Client: My target is an ACT domain-containing protein from Oscillospiraceae: MSDSDIRHSERFAVVSCDVLPEVFLKVMEVKRLLACGEEKSSASACKRADISRSAFYKYRDSVFTYEEKLKGRIVSLYAVLRDNPGVLSSLLSCLHKCNANVLTLNQSVPIDGAAAVTVTVKLSGGPMDGATLRKEVCSVEGVVEARLISEE

My starting design is a 67-residue minibinder: HKSVPELLAEARRALRRAVRRSDPTSLSLDVYPLYAEANLASEEDFHRFLDGFFELWQEARRRVRAQ

The predicted pose of the binder on its target:
């Protein structure tokens, strides 16, 4: 792989909390307080966790708990597939190559030789996002169209 | 580590439940437990799982249409 591929801006690592600077631990505590409902605003949660709001927002989208990372990358796609042998298998093989772990699969009754498929996937690490995944799915032979429904 | 035959047996049971719950217009299944285990396997075993899963999926689709 070329060095230019390594320059992607959103690389993540997993590290023990024991080695993290205290400010990152405070970021995670603010997120916990808001998620569990112990605090209702970022202002009050930051005050309780003893971190400035500016520092919290600086790191909010860069520092995650392991549990938060596992939850957060769910993509739903809608695709229209020709009702030909192997098209659905090719779609799911494409998702596998993209490191998209399939969560749910729904396939409608075919109409005029095509069927709608709705798939939800969990993206496990790496640079893949919903827009890129849609483009990859759209390029699979037998896929007539693909649309991004949601990305959470 | 579950083998491919074990995963396909689980898939068959899950698909039977999905058929009983479905309306006649679609088939839907929560596949994450199966895919998570299959992703731990070799690439060869993953593709064997996919082939078997699609045979089961097509059978389940036919049953949904017959309702």

Where do they meet?

Consultant: The binder's strand and the start of its second helix pair, backbone to backbone, with the target strand running through Leu103, Leu105 and Gln107. Its third helix lies along the target helix bearing Leu88, Ser89, Leu92, Ser93 and His96, and reaches the loop residues Asp83 and Pro110. All structures and outcomes here are computed predictions of the interface, with no experiment behind them.

Client: What does Y35V do in the first round?

Consultant: It is predicted to be tolerated, with no gain, so the start remains the working design. Tyr35, in the binder's second helix, rests against target Val102, whereas valine only grazes Val102 and Asn101. That packing seems to contribute little.

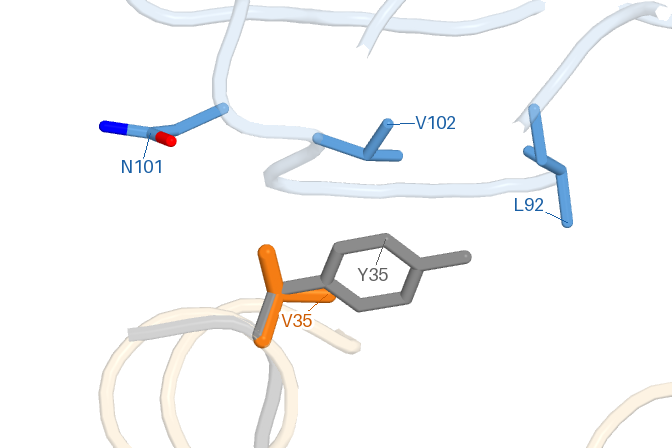
Y35V beside target Leu92, Asn101 and Val102, with the old side chain gray, the new one orange and target residues blue. Here and below, any dashes link polar atoms that lie close in one sampled model; only those that persist from model to model count as bonds in the text.

Client: And F46H, in the third helix?

Consultant: Predicted affinity is lower, and Phe46 stays. Its ring lies against target His96, while the histidine variant cannot be placed reliably. A smaller, more polar ring may cover that residue less well.

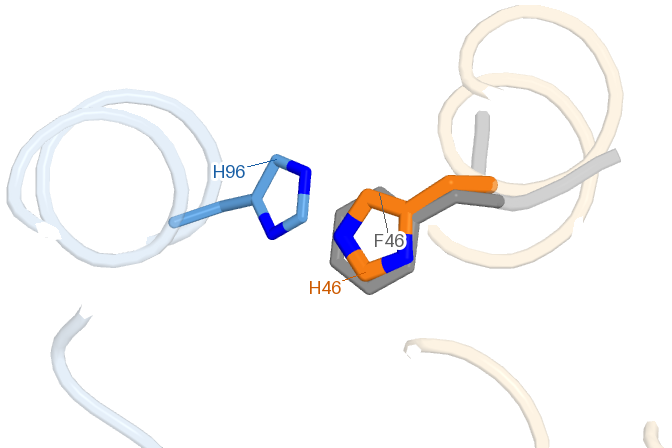
F46H beside target His96.

Client: What about F46N at the same position?

Consultant: This too is a poorer predicted binder and is dropped. Its pose is uncertain, so there are no new contacts to read, but both replacements suggest that target His96 favors a broad, largely nonpolar partner.

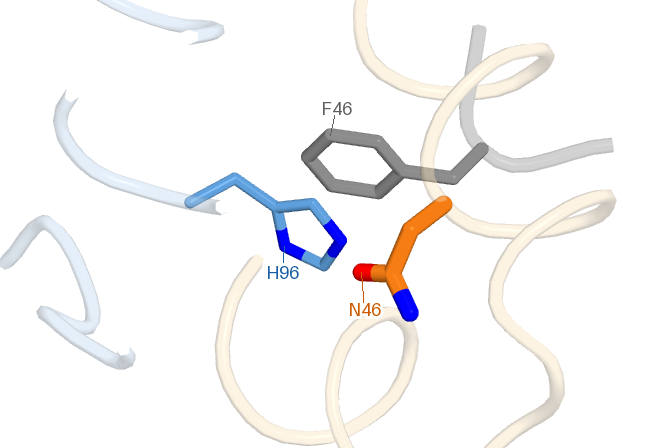
F46N with target His96.

Client: How does L50N fare, a turn along that helix?

Consultant: The modelled interface improves greatly, and L50N enters the working design. Leucine hardly reaches target Ser93, whereas asparagine hydrogen-bonds to Ser93 and to both the side chain and backbone of Ser89. An amide can donate and accept hydrogen bonds, which probably suits these serines better than a hydrocarbon does. Elsewhere, binder Asp51 gains a hydrogen bond to target Ser89 and binder Arg61 one to the backbone of target Ser108, while binder Tyr35 eases off target Val102.

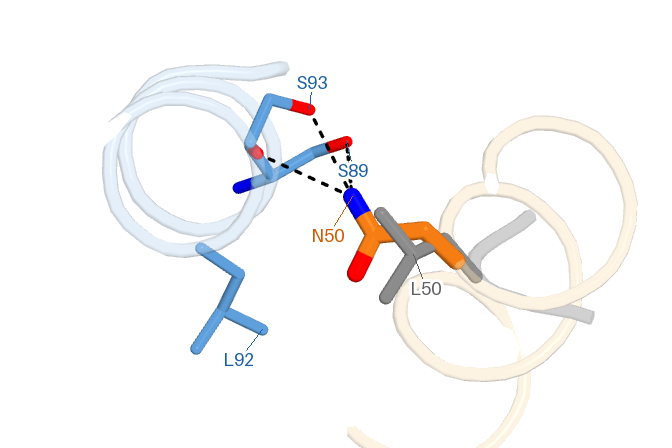
L50N among target Ser89, Leu92 and Ser93.

Client: What happens with F46W?

Consultant: Predicted affinity is higher, so the mutation is kept. Tryptophan still lies against target His96, but also hydrogen-bonds to it and extends over Ser93. The larger ring and its NH plausibly outweigh the hydrogen bonds lost from binder Asn39 to target His96 and from binder Arg61 to target Ser108.

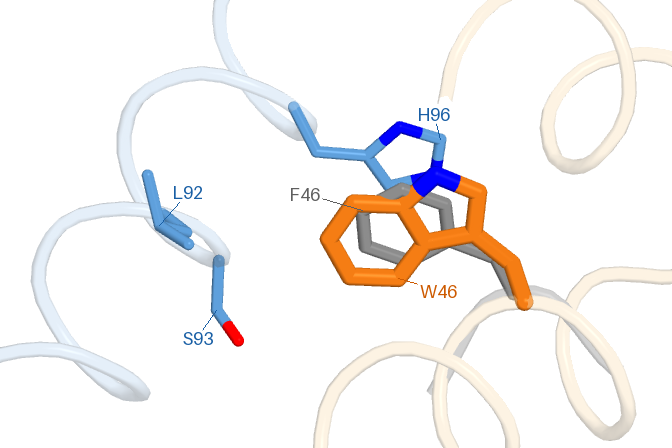
F46W near target Leu92, Ser93 and His96.

Client: And D30I together with Y35W?

Consultant: The pair is far inferior by the score and is discarded. Binder Asp30, in the strand, only brushes target Leu103 and Thr104, as binder Tyr35 does target Leu92 and Val102. The variant has no dependable pose, and those faint contacts neither explain the drop nor single out either mutation.

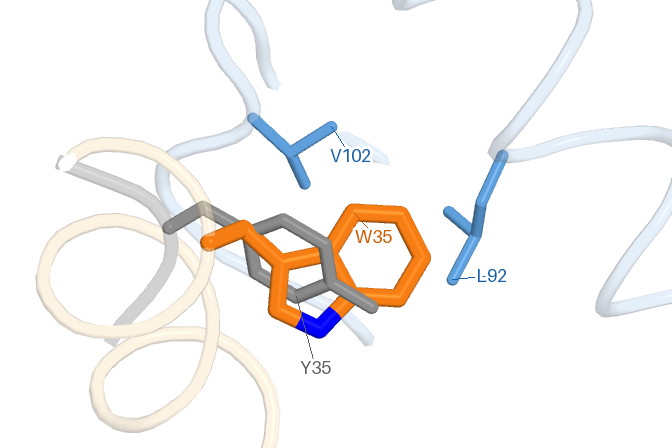
Y35W near target Leu92 and Val102, with the variant laid onto the earlier design's pose.

Client: What does Q58D do in the third helix?

Consultant: It is predicted to be advantageous and is carried forward. Gln58 scarcely meets target Gln107, and aspartate has no lasting target contact, so direct contacts do not explain the gain. Nearby, binder Phe54 shifts from target Pro85 and Gly86 onto Leu92 and Leu105, so the effect may be indirect.

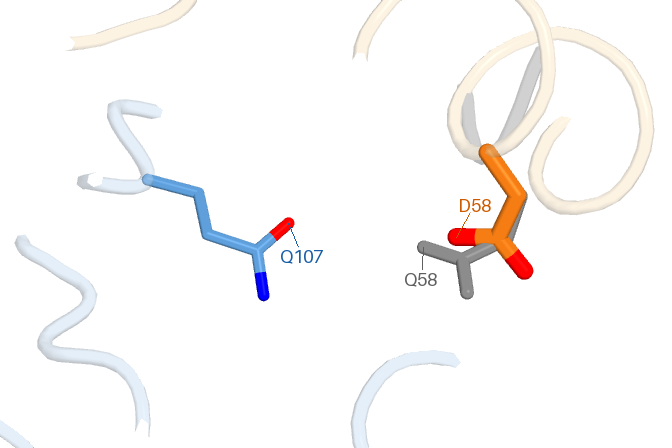
Q58D with target Gln107.

Client: How about L27V and L29Y in the strand?

Consultant: The modelled interface deteriorates sharply, and both leucines stay. The backbone hydrogen bonds persist, from position 27 to target Gln107 and from 29 to target Leu105, leaving the loss unexplained. Side-chain shape may matter, but this round cannot say at which position.

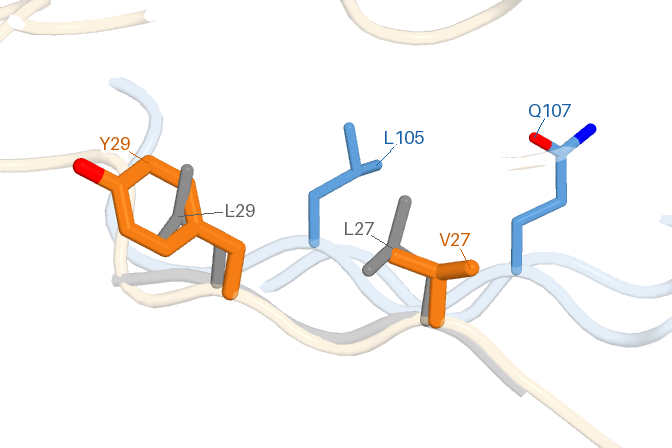
L27V and L29Y opposite target Leu105 and Gln107.

Client: What about R65L, near the binder's end?

Consultant: Predicted affinity is about the same, so the working design is unchanged. Arginine lies against target Val109 and Pro110, and leucine keeps only Val109. Neither the charge nor the proline contact appears essential.

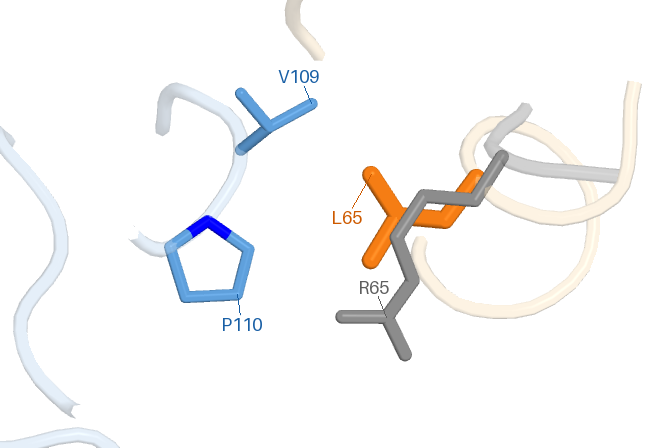
R65L beside target Val109 and Pro110.

Client: And S26P with L27H?

Consultant: That gives a much poorer predicted binder, which is set aside. Position 27 loses its backbone hydrogen bond to target Gln107, binder Thr25 loses its own to target Val109, and the salt bridge from binder Arg61 to target Asp83 disappears. Position 26 makes only light contact either way. Proline lacks a backbone NH and could distort the strand, though histidine may share the blame.

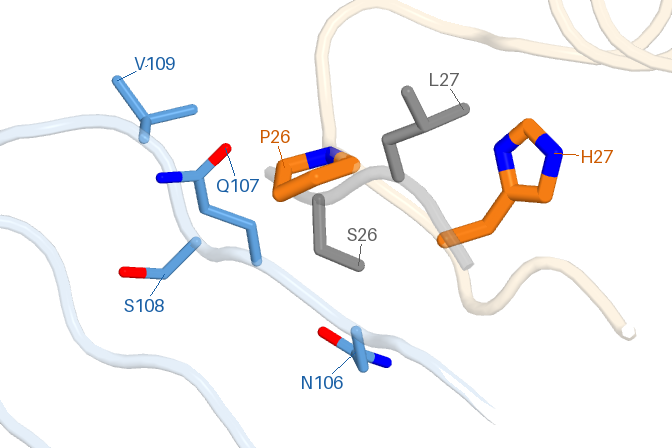
S26P and L27H along target Asn106, Gln107, Ser108 and Val109.

Client: What follows from E43L in the third helix?

Consultant: It is predicted to be damaging, so Glu43 remains. Glutamate hydrogen-bonds to target His96, which leucine cannot do with its side chain. Binder Asn39, Asn50 and Asp51 also lose hydrogen bonds to target Asn101, Ser93 and Ser89, respectively. Added packing around target Leu92 apparently fails to compensate.

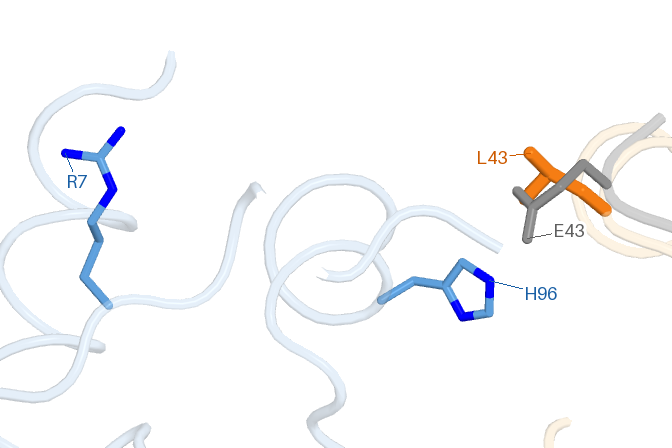
E43L with target Arg7 and His96.

Client: What does L27S do alone?

Consultant: Predicted affinity is far lower, and Leu27 is retained. Leucine's backbone pairs with target Gln107, while the serine variant has no trustworthy pose. Serine offers the same backbone groups, so I infer that a larger side chain helps hold the strand in place.

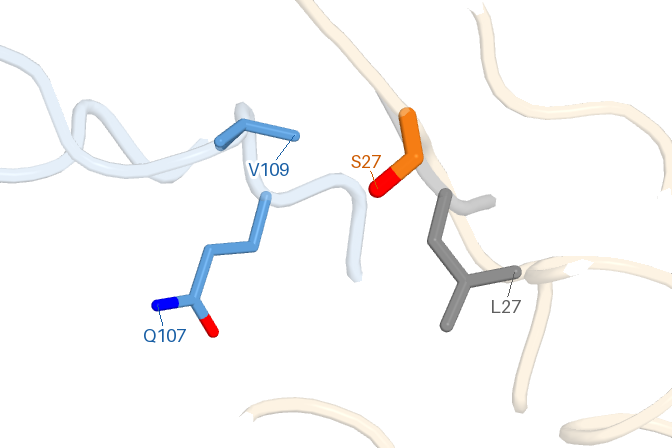
L27S near target Gln107 and Val109.

Client: And D51G, in the middle of the third helix?

Consultant: It is level by the score and is not adopted. Aspartate hydrogen-bonds to target Ser89, and glycine makes no persistent contact. That bond looks dispensable, perhaps because binder Asn50 already engages the same serine.

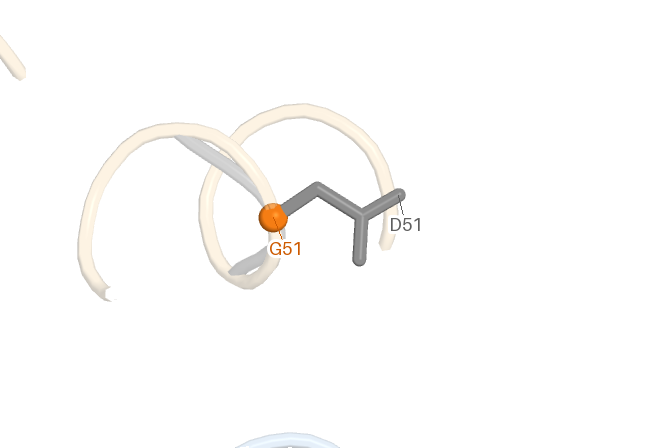
D51G, with the old binder laid onto the new pose and no target residue close enough to draw.

Client: How does the round with F54V and R65A turn out?

Consultant: The modelled interface improves, and both mutations join the working design. Valine keeps phenylalanine's contacts with target Leu88 and Ser89 but gives up Leu92 and Leu105. Alanine keeps arginine's contact with target Val109 but not Pro110. Binder Trp57 now also meets target Asn106. Smaller side chains may let the third helix settle more comfortably, though neither mutation can be credited alone.

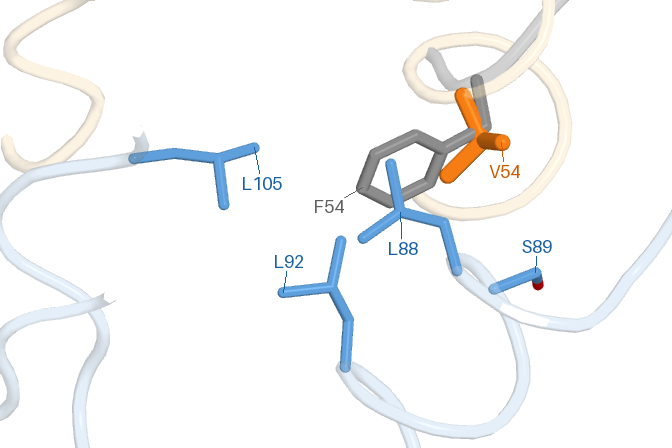
F54V among target Leu88, Ser89, Leu92 and Leu105.

Client: What about Y32E with Y35F in the second helix?

Consultant: The pair is predicted to be tolerated, without benefit, so both tyrosines stay. Glutamate preserves the backbone hydrogen bond and packing with target Leu103, suggesting that position 32 needs no ring. Phenylalanine, like Tyr35, only skims target Leu92 and Val102. Binder Phe53 gains contact with target Leu92 and Leu105, to no net advantage.

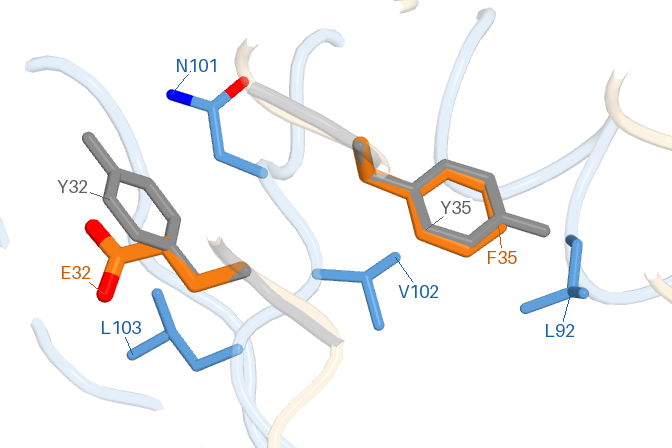
Y32E and Y35F near target Leu92, Asn101, Val102 and Leu103.

Client: And A36R, in the same helix?

Consultant: Predicted affinity is essentially unchanged, and Ala36 stays. Neither residue makes sustained contact with the target, which probably explains why the added length and charge matter so little.

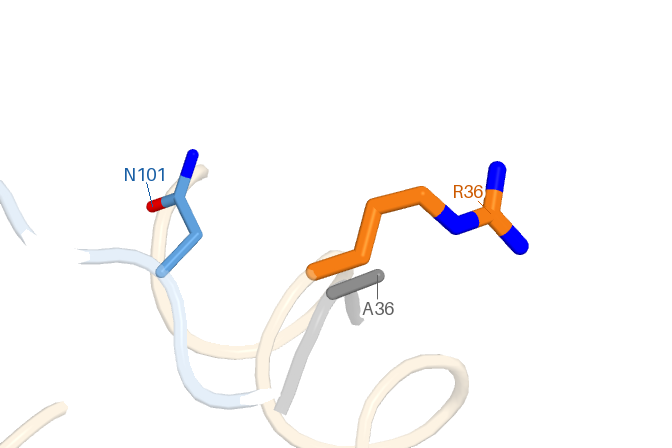
A36R with target Asn101.

Client: What do L27Q and L29M do together?

Consultant: The variant is comparable by the score and is not taken forward. Both backbone hydrogen bonds, to target Gln107 and Leu105, survive, although binder Trp57 leaves target Asn106 and binder Arg61 loses a hydrogen bond to target Gln107. These long, flexible side chains may stand in for leucine, and position 27 evidently need not be strictly hydrophobic.

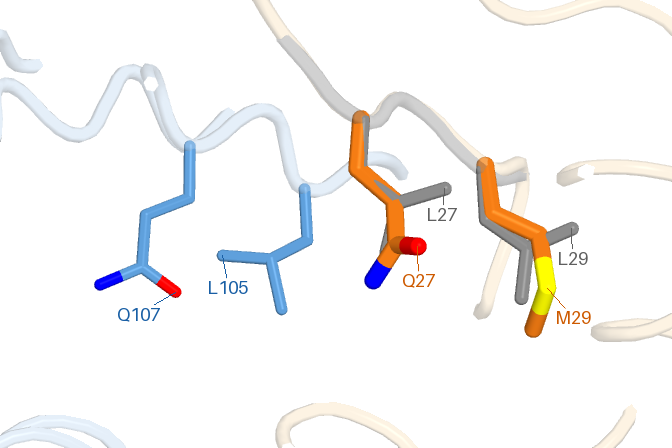
L27Q and L29M opposite target Leu105 and Gln107.

Client: Which design comes out best overall?

Consultant: The one carrying F46W, L50N, F54V, Q58D and R65A, a far better predicted binder than the start, with a confidently modelled interface. Its sequence is: HKSVPELLAEARRALRRAVRRSDPTSLSLDVYPLYAEANLASEEDWHRFNDGFVELWDEARRRVAAQ

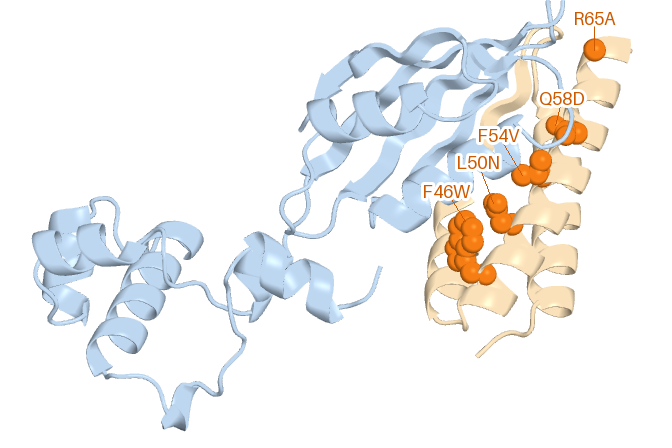
The whole final complex, with the target pale blue, the binder pale orange and the side chains that differ from the start as orange spheres.

Client: So what does this target want from a binder?

Consultant: The predictions favor backbone pairing from binder positions 25, 27, 29, 31 and 32 along the target stretch from Leu103 to Val109. Leucines suit 27 and 29, and glutamine with methionine is an accepted pair there.

Against the target helix, they favor glutamate at 43 and tryptophan at 46 for His96, and asparagine at 50 for Ser89 and Ser93, the largest single gain. Further along, binder Trp57 covers target Leu88 and Leu105, and binder Arg61 forms a salt bridge with target Asp83, though neither is varied here. Aspartate is favored at 58, as is valine at 54 together with alanine at 65. Side chains at 32, 36 and 51 appear more forgiving, as does 35 with valine or phenylalanine.

The predictions argue against histidine or asparagine at 46, leucine at 43 or 50 where the target offers hydrogen bonds, and serine at 27. They also disfavor the combinations S26P with L27H, L27V with L29Y, and D30I with Y35W, each of which alters the binder's pairing strand.